Client: The target is the C1q domain of hibernation-associated plasma protein HP-25 from Tamias sibiricus: SSRPKSAFAVKLSERPPEPFQPIVFKEALYNQEGHFNMATGEFSCVLPGVYNFGFDIRLFQSSVKIRLMRDGIQVREKEAQANDSYKHAMGSVIMALGKGDKVWLESKLKGTESEKGITHIVFFGYLLYGK

The starting minibinder is: MPKRIMYGRSRDDDEDVDYEKIKKFLDEFSEKRGLKAKVEVNGKRIKIVLSPKDPDQEPFEPGYQNAIIVALVNFDVIIIKLESED

Predicted starting complex, target first:
Amino acid sequence: SSRPKSAFAVKLSERPPEPFQPIVFKEALYNQEGHFNMATGEFSCVLPGVYNFGFDIRLFQSSVKIRLMRDGIQVREKEAQANDSYKHAMGSVIMALGKGDKVWLESKLKGTESEKGITHIVFFGYLLYGK
Amino acid sequence: MPKRIMYGRSRDDDEDVDYEKIKKFLDEFSEKRGLKAKVEVNGKRIKIVLSPKDPDQEPFEPGYQNAIIVALVNFDVIIIKLESED
């Protein structure tokens, strides 16, 4: 099809090491258009329109406090903690973006060395329709 | 036996679902991640069944279903229904 496309899905399989800055993801599950910058952890809007963004988190013996950011403003937050069973936590937001707007995830917790915990974070986004 | 079932349709009322592009993507995606994907297309409708290759040792990683949903938007497919089986 000739329909405009913008989508990404990225994964990190560890606790984010530093709080209050874009999480740098280490695995691209989908980033064919290259609109997600794997080096900075930022999605940059190339095609103005309405987007869905979300995250999908799996925890075991670990915790997260995650915030979804648009141009430095928090638009969604999620906190979750798992002890002796797996926990699955999710969040999403639909928002209109203009060209050059940036979206990223941040942790509100500093990463610590925990050899027992599991923290898997998937961050994704896609264009629903253009403007 | 865990399964994730995704039902979708074409975003374009005038175009059928592109089975070949989607099948290629799903085969590559699944092979890298210890998954099996079955794909059925009927005109503007698609059904995808995702399951682990080894149901005893391979839990679904979080977000794989959402990553596939994201990719399908770029193939002009919108997922409209999700089902799970354990």

Consultant: All structures and binding changes here are computed predictions, unconfirmed by measurement.

Client: What are the binder mutations F29→M and V73→S likely to do to binding?

Consultant: Likely diminish it, so the starting design remains the current lead. F29 in helix 1 grazes target L29, and V73 in helix 2 rests against target Y126. Polar serine may suit that ring poorly, but the mutant cannot be placed reliably, and either mutation could be responsible.

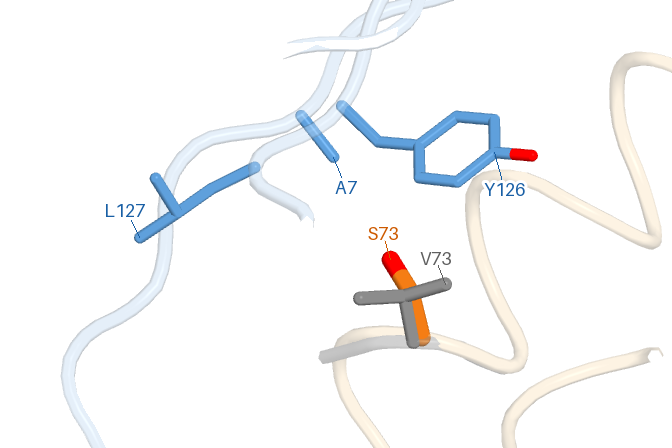
V73→S, with the old side chain gray, the new one orange, and target A7, Y126 and L127 blue. Dashes in these pictures mark polar contacts in a single prediction; only those that persist from model to model count as bonds in the text.

Client: Does G63→H sacrifice binding strength?

Consultant: Yes, predicted strength drops. G63 in helix 2 just brushes target D56 and V122. There may be no room for a histidine ring, though the mutant's placement is too uncertain to tell.

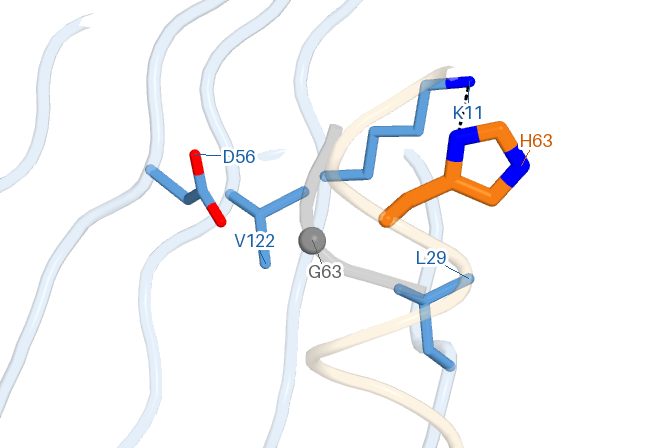
G63→H with target K11, L29, D56 and V122.

Client: Comment on whether R33→I favours or disfavours binding.

Consultant: It is predicted to disfavour binding. R33 in helix 1 forms a salt bridge with target E27. No dependable model of the mutant complex emerges, but uncharged isoleucine cannot supply that pairing.

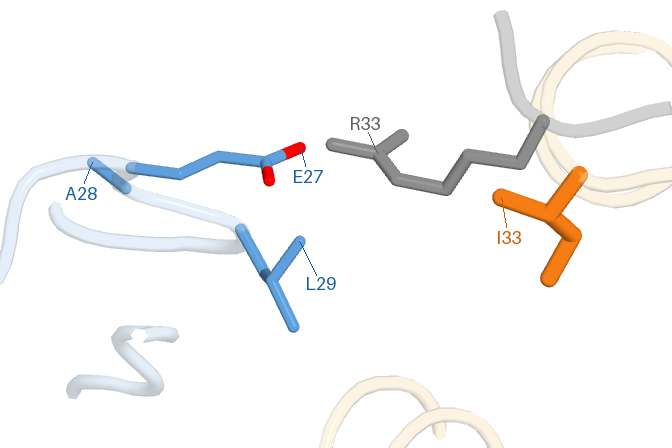
R33→I with target E27, A28 and L29.

Client: Can you tell me whether P62→R damages the interface?

Consultant: No, it likely benefits binding, and it joins the current lead. In helix 2, proline sits against target R58 and H88, while arginine keeps only H88. These contacts don't explain the gain.

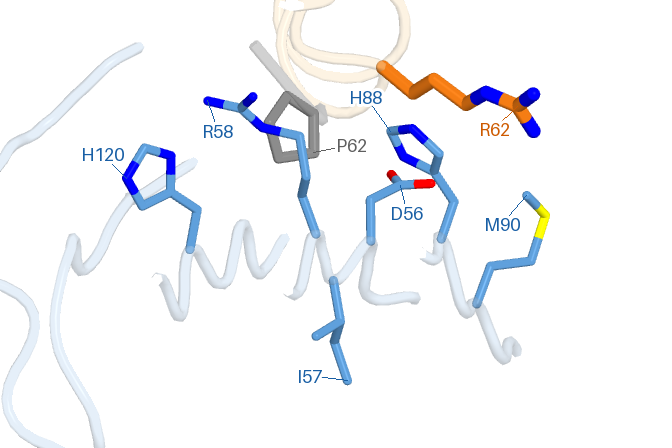
P62→R with target residues including R58, H88 and M90.

Client: Does R33→S leave binding intact?

Consultant: No, it impairs predicted binding. Serine makes no lasting contact, and the bridge to target E27 disappears. Binder F25, F29 and K32 gain contacts while P59, R62 and V70 lose some. Both replacements of R33 fare worse, suggesting that its long, positive side chain matters.

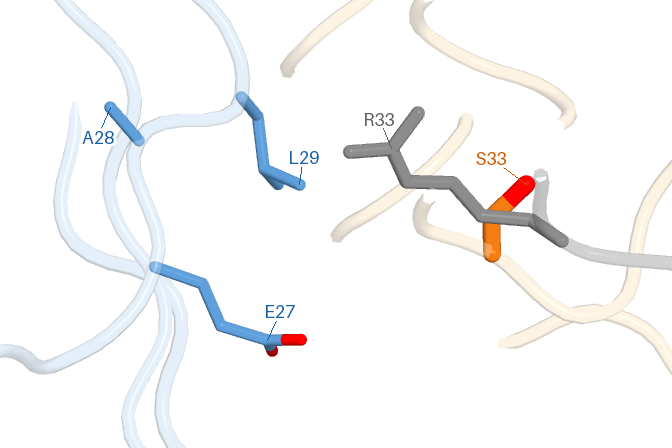
R33→S with target E27, A28 and L29.

Client: What's E61→A likely to do to binding?

Consultant: Likely diminish it greatly. This loop glutamate forms salt bridges with target K11 and R58 and a hydrogen bond with target H120. The mutant has no trustworthy placement, plausibly because alanine offers that basic patch neither charge nor reach.

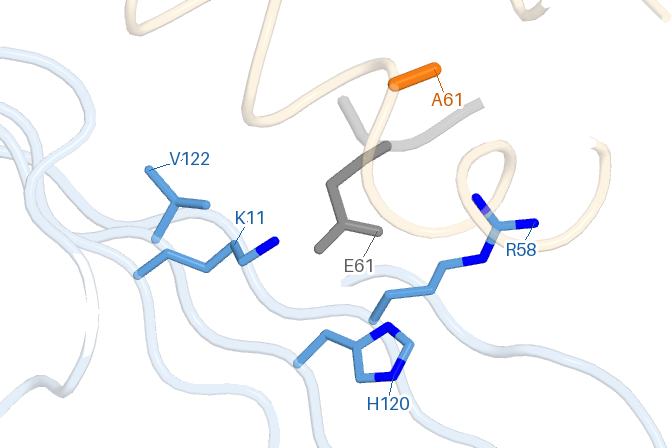
E61→A with target K11, R58, H120 and V122.

Client: Do R11→N and R62→P together sacrifice binding strength?

Consultant: Yes, modelled strength falls, so both arginines stay. The binder's loop residue R11 lies against target R3 and makes a backbone hydrogen bond to it, whereas asparagine hardly reaches it. Proline regains target R58, but binder Y64 slips off target L29. This round cannot separate the two mutations' effects.

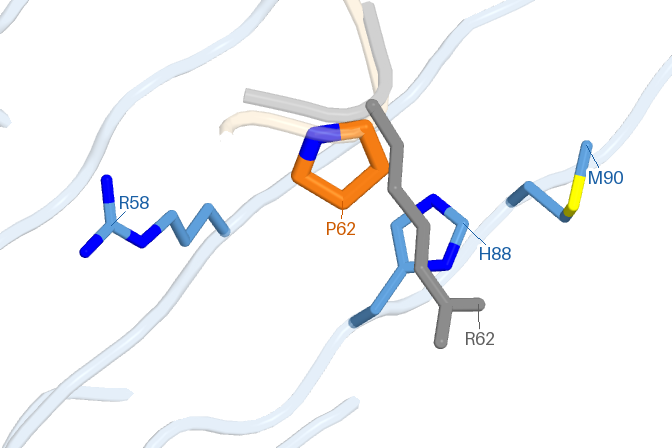
R62→P with target R58, H88 and M90.

Client: Comment on whether M1→L with N74→D favours or disfavours binding.

Consultant: The pair strongly favours predicted binding, and both enter the current lead. Neither residue at loop position 1 holds a target contact. In helix 2, D74 keeps asparagine's contacts with target K5 and Y30 and adds a backbone hydrogen bond to K5, while binder F25 also meets Y30. The negative charge may suit K5 despite nearby target E33, but this round doesn't isolate it.

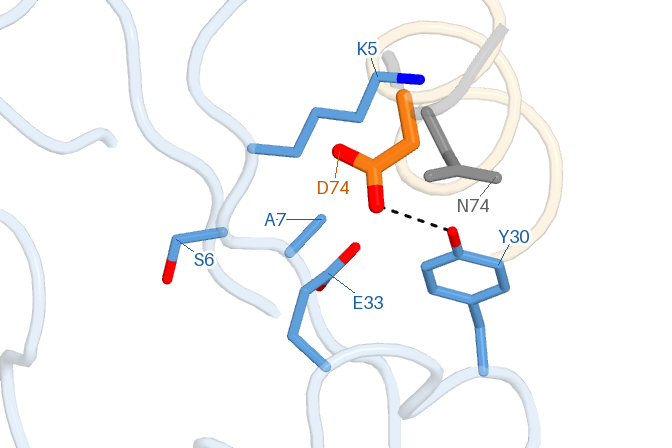
N74→D with target residues including K5, Y30 and E33.

Client: Would you be able to tell me whether D56→K with V70→A damages the interface?

Consultant: No, binding likely benefits slightly, and both are kept. Binder loop position 56 has no stable contact either way. In helix 2, V70 touches target A7, F124 and Y126, and alanine retains only Y126. Binder I69 now reaches Y126 too, and P59 gains a backbone hydrogen bond to target R58. A smaller side chain may let the helix settle differently, though the credit could belong to either mutation.

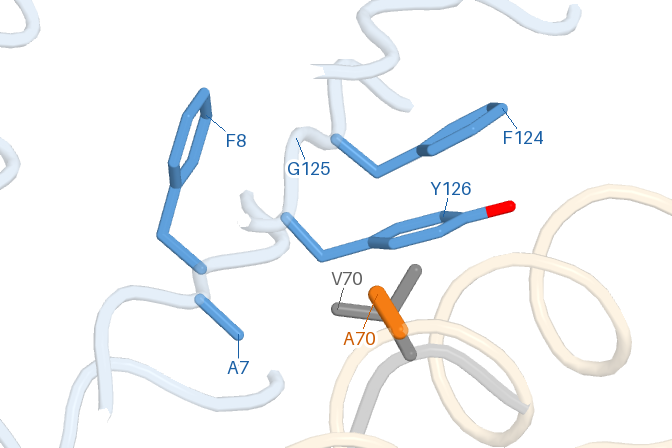
V70→A with target residues including A7, F124 and Y126.

Client: Does R62→P alone leave binding intact?

Consultant: Yes, and predicted binding improves slightly, so proline returns to the current lead. It touches target R58 as well as H88, although binder P59 loses its hydrogen bond to R58. Since arginine comes out ahead in an earlier round, the preference here seems to depend on the rest of the binder.

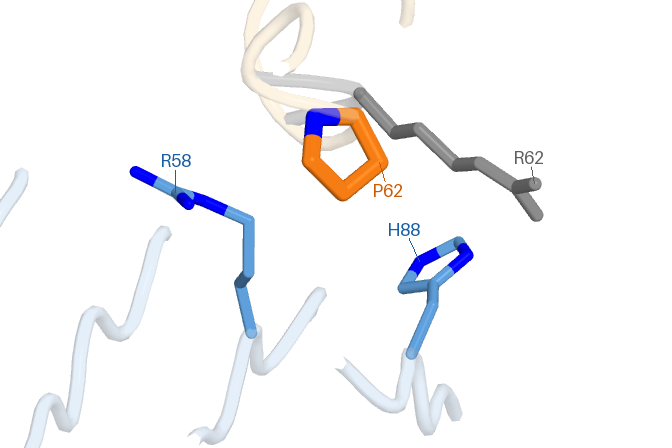
R62→P with target R58 and H88.

Client: What are R11→M and D74→N likely to do to binding?

Consultant: Likely nothing, so the current lead stands. Methionine still leans on target R3, removing a like-charge pairing but losing the hydrogen bond to target L128's backbone. Asparagine keeps target K5 and Y30 and hydrogen-bonds to target E33. The effects could cancel, but a charge at binder position 74 doesn't look essential.

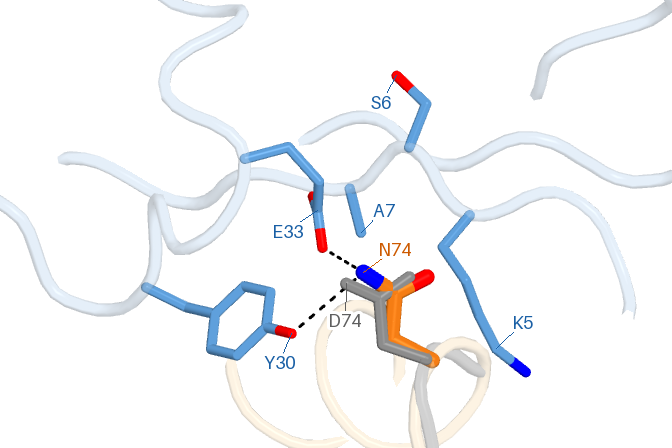
D74→N with target residues including K5, Y30 and E33.

Client: Does D76→Y sacrifice binding strength?

Consultant: No, computed strength is about the same, and D76 stays. This loop aspartate forms a salt bridge with target R3. Tyrosine instead rests against R3 and hydrogen-bonds to target P4's backbone, while binder D12 and E15 pair with R3, perhaps compensating.

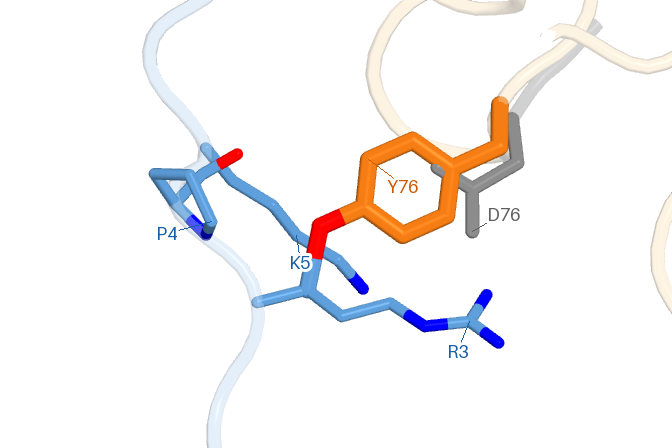
D76→Y with target R3, P4 and K5.

Client: Comment on whether V73→A favours or disfavours binding.

Consultant: It is expected to do neither, so valine remains. Alanine still touches target Y126, suggesting that a small nonpolar side chain is enough here.

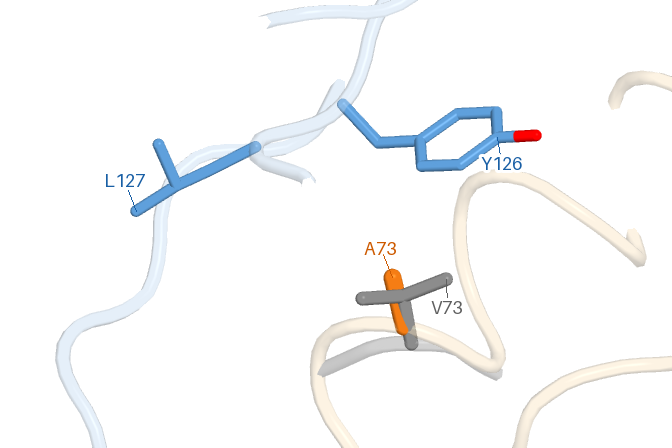
V73→A with target Y126 and L127.

Client: Can you tell me whether R33→I with D74→I damages the interface?

Consultant: Yes, binding likely suffers badly. I33 loses the bridge to target E27 and only skims target L29. I74 fits against target K5, S6, A7 and Y30 but loses the hydrogen bonds to K5 and Y30. Binder E61 also lets go of target H120. Lost polar pairing is a plausible cause, though each mutation's share is unknown.

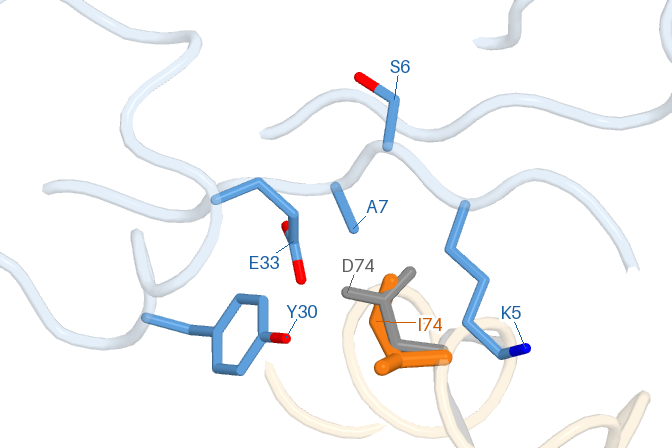
D74→I with target K5, S6, A7, Y30 and E33.

Client: Which design comes out best overall?

Consultant: The one carrying M1→L, D56→K, V70→A and N74→D, predicted to bind far better than the start, with a confidently modelled interface: LPKRIMYGRSRDDDEDVDYEKIKKFLDEFSEKRGLKAKVEVNGKRIKIVLSPKDPKQEPFEPGYQNAIIAALVDFDVIIIKLESED

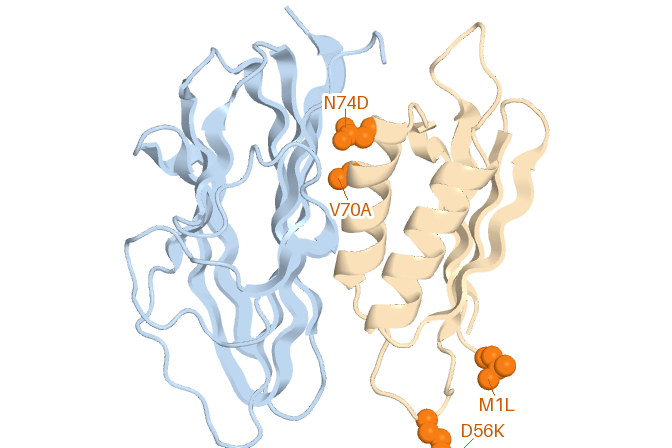
The final complex, with the target pale blue, the binder pale orange, and side chains that differ from the start as orange spheres.

Client: What does this target want from a binder?

Consultant: The predictions favour charged anchors around a compact nonpolar face. The binder's best-supported anchors are an acid at 61, facing target K11, R58 and H120, and arginine at 33, facing target E27. At binder position 74, they favour aspartate or asparagine, hydrogen-bonding to target Y30.

Binder I69, A70 and V73 cover target Y126, with alanine apparently sufficient at 70 or 73. Binder Y64 and N66 hydrogen-bond to target K11 and D56, and binder A67 and A71 meet target L29 and Y30, though no round varies those four. Binder position 76 accepts aspartate or tyrosine, and 62 takes proline or arginine depending on context.

The predictions argue against removing the binder's charge at 33 or 61 and against histidine in place of G63. Serine at 73, asparagine at 11 and isoleucine at 74 also deserve caution, although each appears only alongside another mutation.